# Nanobody mutations at a helix-and-loop site on YiaG

This site on YiaG, a DNA-binding transcriptional regulator from Rhodocyclus tenuis, asks a binder to handle two kinds of chemistry at once. Its helices present greasy side chains, while a neighbouring stretch exposes backbone and small polar groups, with arginines at the margins. A nanobody has to cover the hydrocarbon without leaving buried polar atoms short of partners.

All structures and binding outcomes described here are computed, not measured.

Target sequence: MKSINAKTVSGADALALRREKKLNQAQFWGPIGVTQSGGSRYENGRNLPKPIRLLLAIAHGSEADSKKAVAQIRGEAS

Starting nanobody: QVQLVETGGGSVQAGDSLTLSCAASERNFRILSVGWYRQVPGKEREPVAALIVFAGISNYADSVEGRFTISRDNAKNTMYLRMSSLKPEDTAVYYCAALAVDRSSRVSFYWGQGTQVTVSS

The two are predicted to dock like this:
């Protein structure tokens, strides 16, 4: 049950996953490129922009989720 | 495999400005996001500024917002943290970090060695 869909993942989904992994906000959001306060705002209802949804899949999703998200980023950069 | 090297640390007076640099040694990786963390002795590293490179989105800790600016020079593969209006509370070891992906879509997170910033009142 660790799949992340980068098209639909919400801040609430991220909060639930962070709690499941037993990480604090800095540990969870930092590798994505989001500060603790930024992560708190997302978890409290701020809309997740597409780049951050992609990075959630990369940092915290399955290998398949990560590869799919990386492919989208590479296609957007070409 | 990616080596991150911070430079630009040092001792300054309160109110001064200082710019930190972080150079990546390897170009066979694509940098997805970069960040600056700081650590005061006895505490965990905390992110203070971050940049989602492919989207151009920057984030700051509330304690540094308005005073610190993260930027990147893609041509030099170098990230910067410009710190202005420095306070004694900004004294810490500053680390750069990066989330990077290789050609096989393997993702890894890398840390620099750290650079000391000391702000005297």
């Amino acid at each position: 049950m660790k799949s992340i869909n980068a098209k639909t993942v919400s801040g609430a989904d991220a909060l639930a996953l962070r709690r499941e992994k037993k990480l604090n906000q800095a540990q969870f959001w930092g590798p994505i490129g989001v500060t603790q306060s930024g992560g708190s705002r997302y978890e409290n209802g701020r809309n997740l922009p597409k780049p951050i949804r992609l990075l959630l899949a990369i940092a915290h999703g399955s290998e398949a989720d990560s590869k799919k998200a990386v492919a989208q980023i590479r296609g957007e950069a070409s | 495999q990616v080596q991150l090297v911070e430079t630009g640390g040092g001792s300054v007076q309160a109110g001064d400005s200082l710019t930190l640099s972080c150079a990546a040694s390897e170009r066979n990786f694509r940098i997805l996001s970069v960040g600056w963390y700081r650590q005061v002795p006895g505490k965990e590293r905390e992110p203070v500024a971050a940049l989602i490179v492919f989207a151009g989105i920057s984030n700051y800790a509330d304690s540094v917002e308005g005073r610190f600016t993260i930027s990147r020079d893609n041509a030099k593969n170098t990230m910067y943290l410009r710190m202005s209006s420095l306070k004694p509370e900004d004294t810490a070891v500053y680390y750069c970090a990066a989330l990077a992906v290789d050609r096989s879509s393997r993702v890894s997170f890398y840390w620099g060695q750290g650079t000391q910033v000391t702000v005297s009142s």

Residues are numbered sequentially along each chain, with no antibody numbering scheme. Mutations are always in the nanobody, and each variant is compared with the parent sequence, the best design up to that point.

## 1. Phe54→Val

Phe54→Val lowers predicted affinity. In CDR2, the phenyl ring lies against target Pro51, Leu55 and Ile73, whereas valine only grazes them. The nanobody's Ile52 also loses target Leu55, and its Ile57 loses target Pro51. Valine is hydrophobic too, so the likely problem is that it is too short to span this patch.

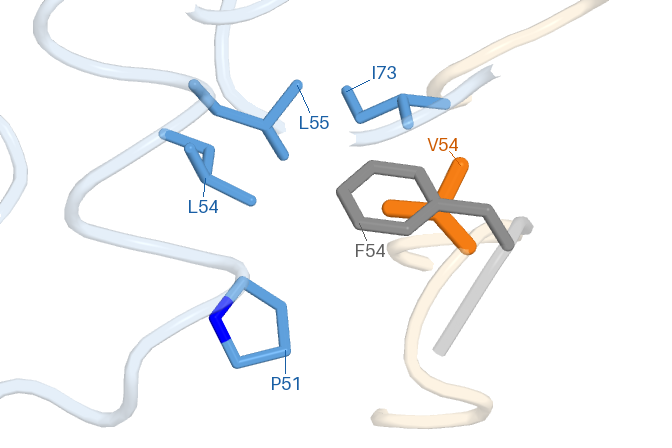
Phe54→Val beside target Pro51, Leu55 and Ile73, with the old side chain gray, the new one orange and target residues blue. In every panel, a dashed line is a polar contact in that particular model; the text goes by what most predictions agree on, which may be fewer bonds.

## 2. Leu32→Glu, Phe54→Trp and Asp102→Gln

With Leu32→Glu, Phe54→Trp and Asp102→Gln, the modelled interaction gets much weaker, and no reliable pose emerges. In the parent, Leu32 of CDR1 rests on target Leu55 and Ile58, Phe54 covers the adjoining patch, and the backbone of Asp102 in CDR3 hydrogen-bonds to target Arg74. A carboxylate among hydrocarbons is plausibly costly, though the larger ring or the glutamine could contribute.

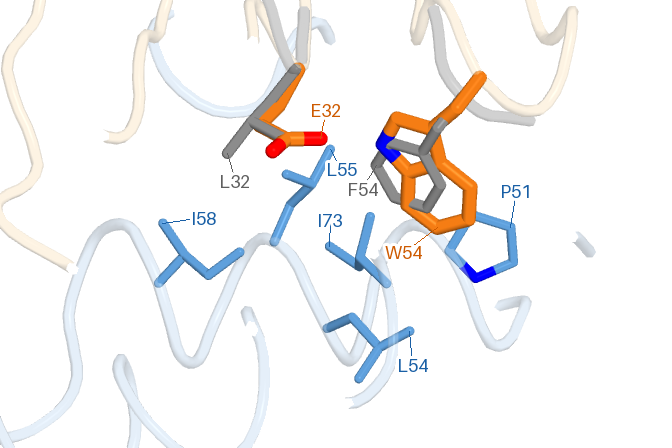
Phe54→Trp and Leu32→Glu with target Pro51, Leu55, Ile58 and Ile73.

## 3. Asn59→Leu, Arg103→Glu and Ser104→Glu

Predicted affinity is far lower for Asn59→Leu, Arg103→Glu and Ser104→Glu, and the complex cannot be placed with confidence. Asn59 in CDR2 hydrogen-bonds to the backbone of target Gly33, which a leucine side chain cannot do. In CDR3, Arg103 bonds to target Arg74 through its backbone, and Ser104 has no steady partner. The lost polar group and the added negative charge are both possible causes.

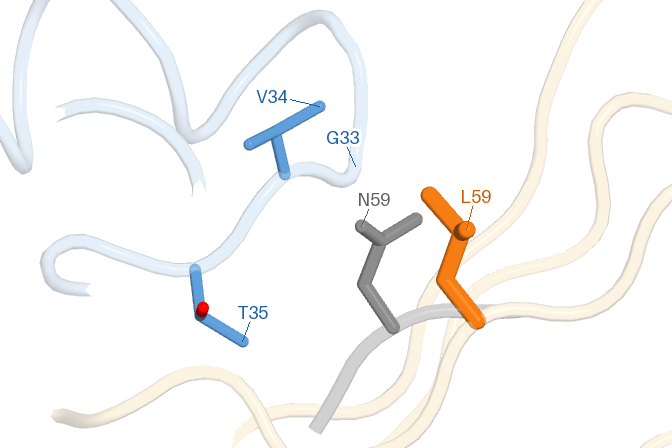
Asn59→Leu with target Gly33, Val34 and Thr35.

## 4. Ala50→Gln, Ile52→Phe and Arg103→Gln

Ala50→Gln, Ile52→Phe and Arg103→Gln make the modelled interaction much weaker, leaving no dependable pose. In the parent, Ala50 and Ile52 of CDR2 both lie against target Gly33, and the latter also reaches the target's own Ile52 and Leu55. Enlarging both may crowd a close approach to the target backbone, although the mutation at 103 cannot be excluded.

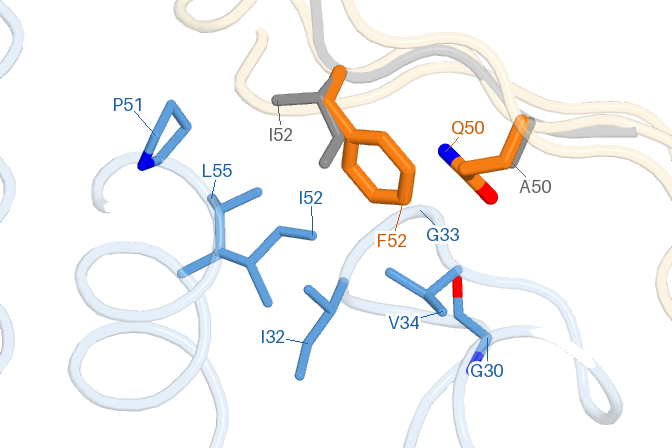
Ile52→Phe and Ala50→Gln laid onto the parent's pose, with target Gly33, Val34, Ile52 and Leu55.

## 5. Arg30→Leu, Ile57→Met and Phe109→Leu

Arg30→Leu, Ile57→Met and Phe109→Leu raise predicted affinity, and this variant becomes the parent sequence. Ile57 in CDR2 touches only target Pro51, while the longer, flexible methionine also reaches target Pro49 and Ile52. In CDR1, Leu30 leans on target Arg74, which Arg30 only brushed. Position 109 in CDR3 stays on target Pro31. Wider packing and the removal of a positive charge near an arginine could each help.

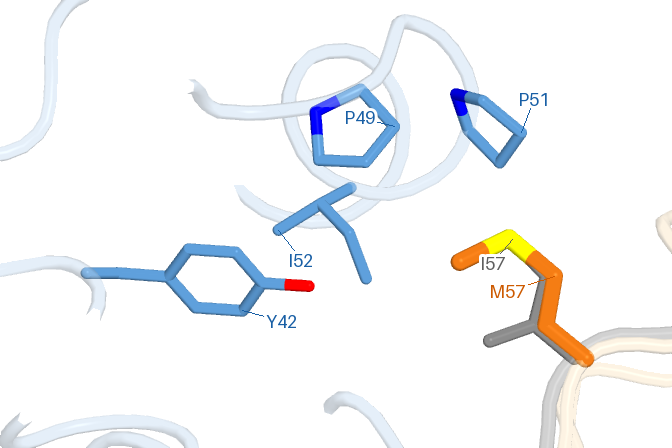
Ile57→Met with target Pro49, Pro51 and Ile52.

## 6. Ser33→Thr, Ser104→Gly and Leu109→Phe

The modelled interaction gets stronger with Ser33→Thr, Ser104→Gly and Leu109→Phe, and all three are carried forward. Ser33 in CDR1 hydrogen-bonds to the backbone of target Pro31 and Ile32. Threonine keeps the Pro31 bond and, with its extra methyl group, packs against target Ile32, Gly33 and Leu55. Position 104 still lacks a steady contact, and the restored Phe109 sits on target Pro31. Threonine offers the most visible explanation, but it is not tested alone.

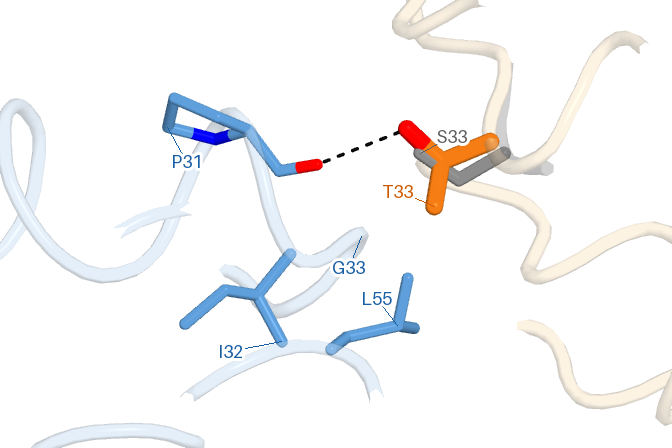
Ser33→Thr with target Pro31, Ile32, Gly33 and Leu55.

## 7. Leu32→Phe

Predicted affinity is lower with Leu32→Phe. Leucine here contacts target Leu55, Ile58 and Ile73, and the ring trades Leu55 for Val70. Although Leu30 picks up target Arg74, Thr33 loses target Gly33, Met57 loses target Pro49, and the two chains' Ile52 residues separate. The larger side chain seems to shift the nanobody at the expense of neighbouring packing.

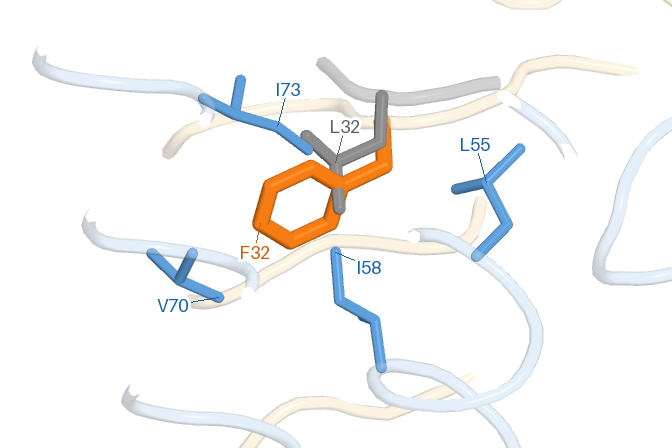
Leu32→Phe with target Leu55, Ile58, Val70 and Ile73.

## 8. Phe54→Pro, Val101→Gln and Phe109→Trp

Combining Phe54→Pro, Val101→Gln and Phe109→Trp greatly weakens the modelled interaction. Proline keeps target Ile73 but gives up Pro51 and Leu55. Gln101 in CDR3 swaps packing on target Val70 for a hydrogen bond to Arg74, and Trp109 remains on target Pro31. Despite small gains elsewhere, Leu32 and framework residues Tyr37 and Pro47 lose packing. The result fits the need for reach at 54 suggested by valine, without isolating it.

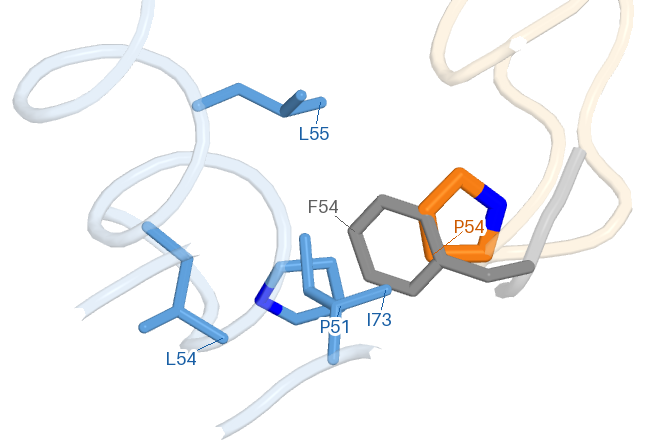
Phe54→Pro with target Pro51, Leu55 and Ile73.

## 9. Phe109→Tyr

Phe109→Tyr leaves predicted affinity about the same, so phenylalanine stays. Either ring packs on target Pro31, and the added hydroxyl finds no target partner. The nanobody's Leu99 gains contact with Pro31, while its Tyr37 leaves target Gly30 and the Tyr60 backbone loses its bond to target Thr35. These shifts may offset one another.

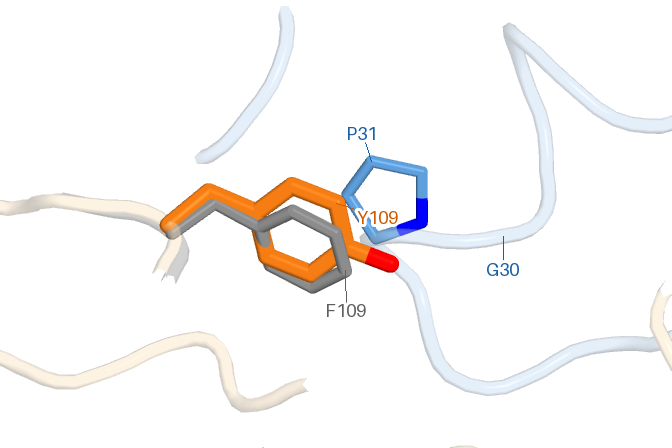
Phe109→Tyr with target Gly30 and Pro31.

## 10. Val107→Ile

The modelled interaction is essentially unchanged by Val107→Ile, and the parent sequence is kept. Both branched side chains at this CDR3 position rest on target Ile58. There appears to be room for the extra carbon, but it reaches no new partner.

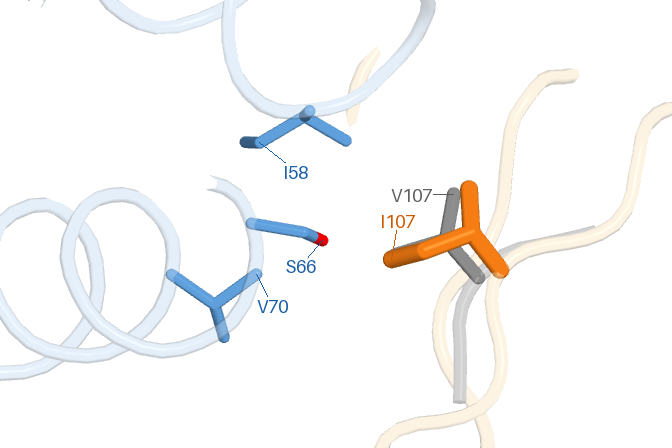
Val107→Ile with target Ile58, Ser66 and Val70.

## 11. Ala50→Trp

Ala50→Trp sharply lowers predicted affinity. Alanine simply sits against target Gly33, whereas tryptophan also hydrogen-bonds to that backbone and touches target Val34. Elsewhere, Leu32 loses target Leu55, Thr33 loses target Gly33, and framework Glu44 loses its hydrogen bond to target Asn24. The indole probably wedges the surfaces apart, so a residue can gain contacts while the interface as a whole suffers.

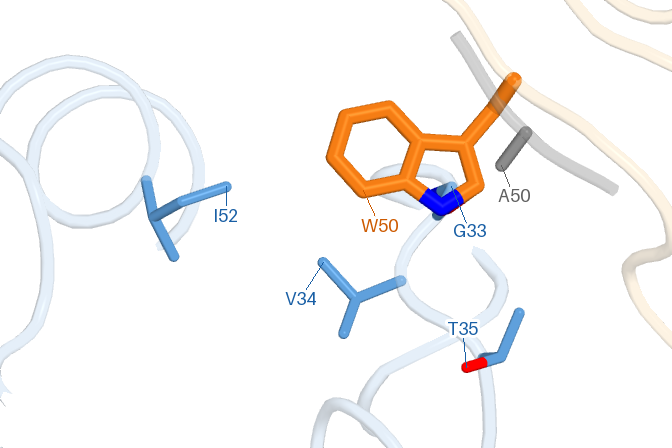
Ala50→Trp with target Gly33, Val34 and Thr35.

## 12. Thr33→Ile, Ala50→His and Met57→Leu

Thr33→Ile, Ala50→His and Met57→Leu give a much weaker modelled interaction. Isoleucine retains threonine's packing but has no hydroxyl for the backbone of target Pro31. Histidine adds bulk at target Gly33 without a new partner, and Leu57 keeps target Pro51 but not Pro49 or Ile52. Leu32 and Glu44 lose the same contacts as with Trp50, which hints at similar crowding, though any of the three mutations may matter.

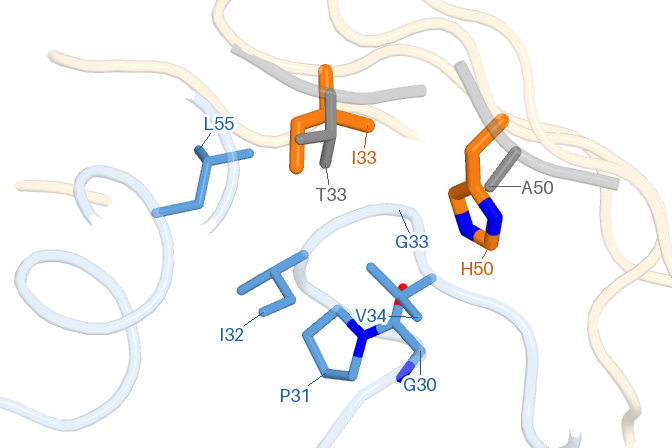
Thr33→Ile and Ala50→His with target Pro31, Ile32, Gly33 and Leu55.

## 13. Asn59→Asp

With Asn59→Asp, predicted affinity is higher, and aspartate enters the parent sequence. Asparagine hydrogen-bonds to the backbone of target Gly33 and touches Val34. Aspartate keeps Val34 and turns to target Thr35, packing on it and bonding to both its backbone and its side chain. A carboxylate is well suited to accept from an amide NH and a hydroxyl together. The backbone of framework Asp62 also gains a bond to target Ser37, while Tyr37 loses its bond to target Gly30.

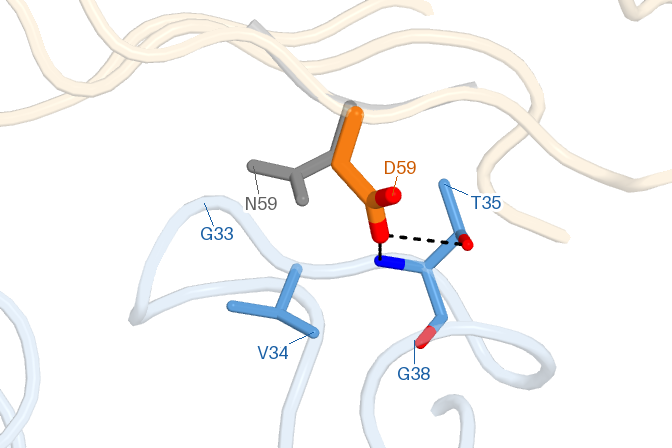
Asn59→Asp with target Gly33, Val34 and Thr35.

## 14. Thr33→Leu, Ala55→Leu and Ser105→Ile

The modelled interaction gets far weaker with Thr33→Leu, Ala55→Leu and Ser105→Ile, and no trustworthy pose is found. The mutations remove the hydroxyls through which Thr33 bonds to the backbone of target Pro31 and Ser105, in CDR3, bonds to target Arg74. They also add bulk where Ala55 of CDR2 meets target Pro51. Greasier side chains apparently cannot stand in for this set of small ones.

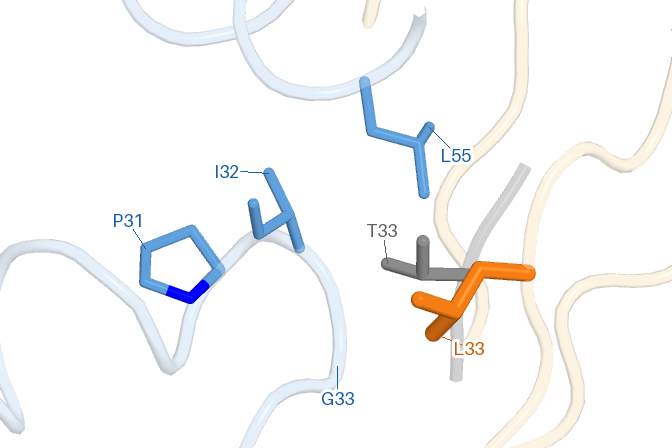
Thr33→Leu with target Pro31, Ile32, Gly33 and Leu55.

## 15. Thr33→Ser, Asp59→Asn and Ser105→Gly

Thr33→Ser, Asp59→Asn and Ser105→Gly bring predicted affinity down steeply. Serine keeps the bond to target Pro31 but loses threonine's packing. Gly105 has no hold on target Arg74, and the Asp102 backbone lets go of it too. Tyr37 regains its bond to target Gly30, and Asp62 loses target Ser37. Asn59 still bonds to target Thr35 here, so aspartate's advantage in variant 13 may lie in its charge or geometry rather than in merely reaching that residue.

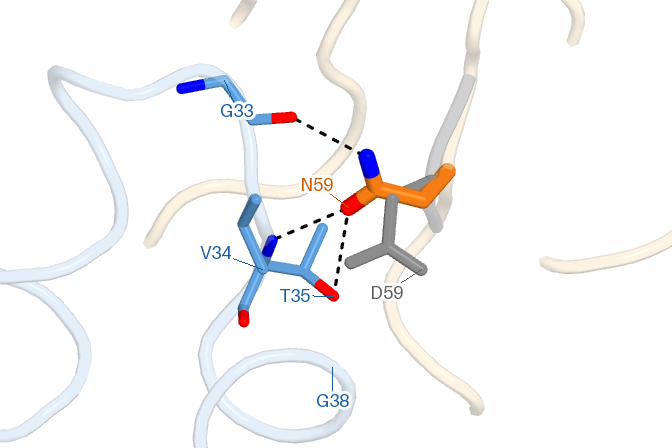
Asp59→Asn with target Gly33, Val34 and Thr35.

## 16. Phe109→Met

Predicted affinity holds about level with Phe109→Met, which is not adopted. Methionine takes the ring's place on target Pro31, Leu99 joins it, and Tyr37 recovers its hydrogen bond to the backbone of target Gly30. This contact seems to need a nonpolar surface more than an aromatic one.

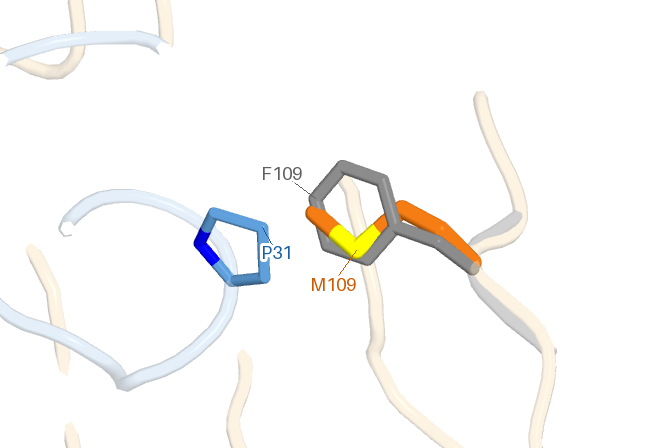
Phe109→Met with target Pro31.

## 17. Met57→Ile, Leu99→Ile and Phe109→His

For Met57→Ile, Leu99→Ile and Phe109→His, the modelled interaction is much weaker. Position 57 again keeps only target Pro51. In CDR3, Ile99 packs on target Pro31, which Leu99 only skimmed, and the more polar His109 stays there too. Tyr37 regains its bond to target Gly30, but Thr33 loses its Pro31 bond and Ile32 packing on the target, and Glu44 loses target Asn24. Repacking around the proline may dislodge Thr33, compounding the shorter reach at 57.

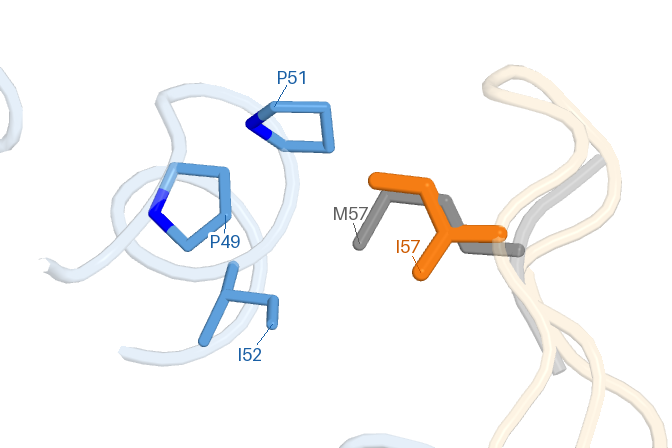
Met57→Ile with target Pro49, Pro51 and Ile52.

## 18. Thr33→Tyr, Ile52→Asn and Asp59→Leu

Thr33→Tyr, Ile52→Asn and Asp59→Leu leave predicted affinity far lower, with no credible pose. A large ring replaces the snug threonine, an amide replaces the hydrocarbon facing target Ile52 and Leu55, and leucine cannot hydrogen-bond to target Thr35. Each looks mismatched to its surroundings, but their shares cannot be separated.

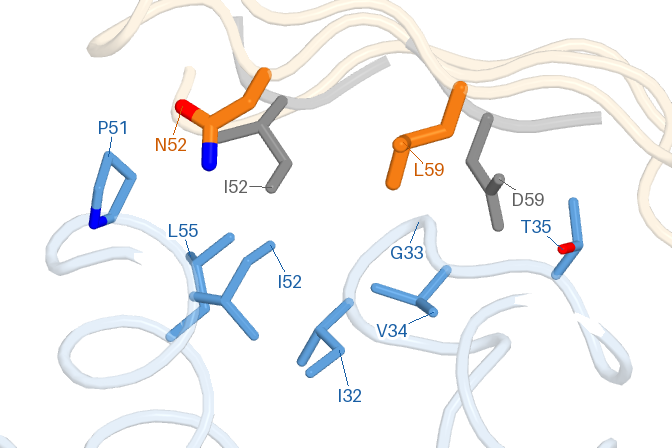
Asp59→Leu and Ile52→Asn with target Val34, Thr35, Ile52 and Leu55.

## What this target wants from a binder

The best design overall is variant 13, which differs from the start by Arg30→Leu, Ser33→Thr, Ile57→Met, Asn59→Asp and Ser104→Gly. Its predicted affinity is far higher than the starting nanobody's, and its interface is modelled with confidence.

Final nanobody: QVQLVETGGGSVQAGDSLTLSCAASERNFLILTVGWYRQVPGKEREPVAALIVFAGMSDYADSVEGRFTISRDNAKNTMYLRMSSLKPEDTAVYYCAALAVDRGSRVSFYWGQGTQVTVSS

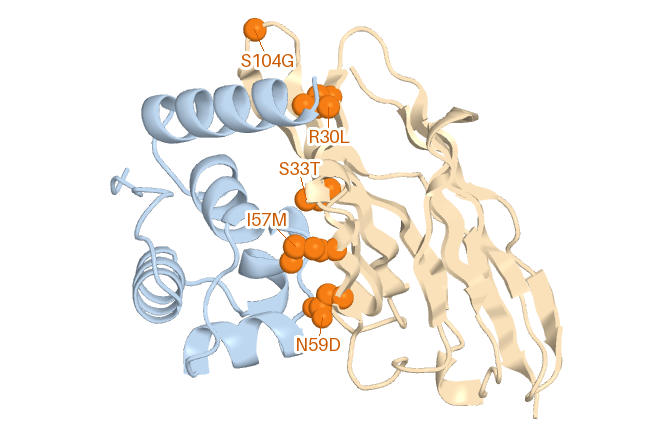
The final complex, with the target pale blue, the nanobody pale orange and side chains that differ from the start as orange spheres.

On the target's hydrophobic surface, from Pro49 to Ile58 and across to Ile73, the predictions favor nonpolar side chains of matched size: the nanobody's Leu32, Ile52, Phe54 and Met57. Single mutations support leucine over phenylalanine at 32 and phenylalanine over valine at 54, while the evidence for 52 and 57 comes from combinations.

Along target Pro31 to Thr35, they favor compact residues: alanine at nanobody position 50, aspartate at 59 and, less directly, threonine at 33 for its hydroxyl and methyl together. At the margins, Ser105 and the Asp102 backbone bond to target Arg74, Glu44 bonds to target Asn24, and Asp62 forms a salt bridge with target Arg41. Nanobody positions 107 and 109 are more forgiving, accepting valine or isoleucine at the first and phenylalanine, tyrosine or methionine at the second.

The predictions argue against bulk at 50, a ring at 32 and a short side chain at 54. With less certainty, they also disfavor polar groups facing the hydrophobic patch and pure hydrocarbon in place of the hydrogen-bonding side chains at 33 and 59.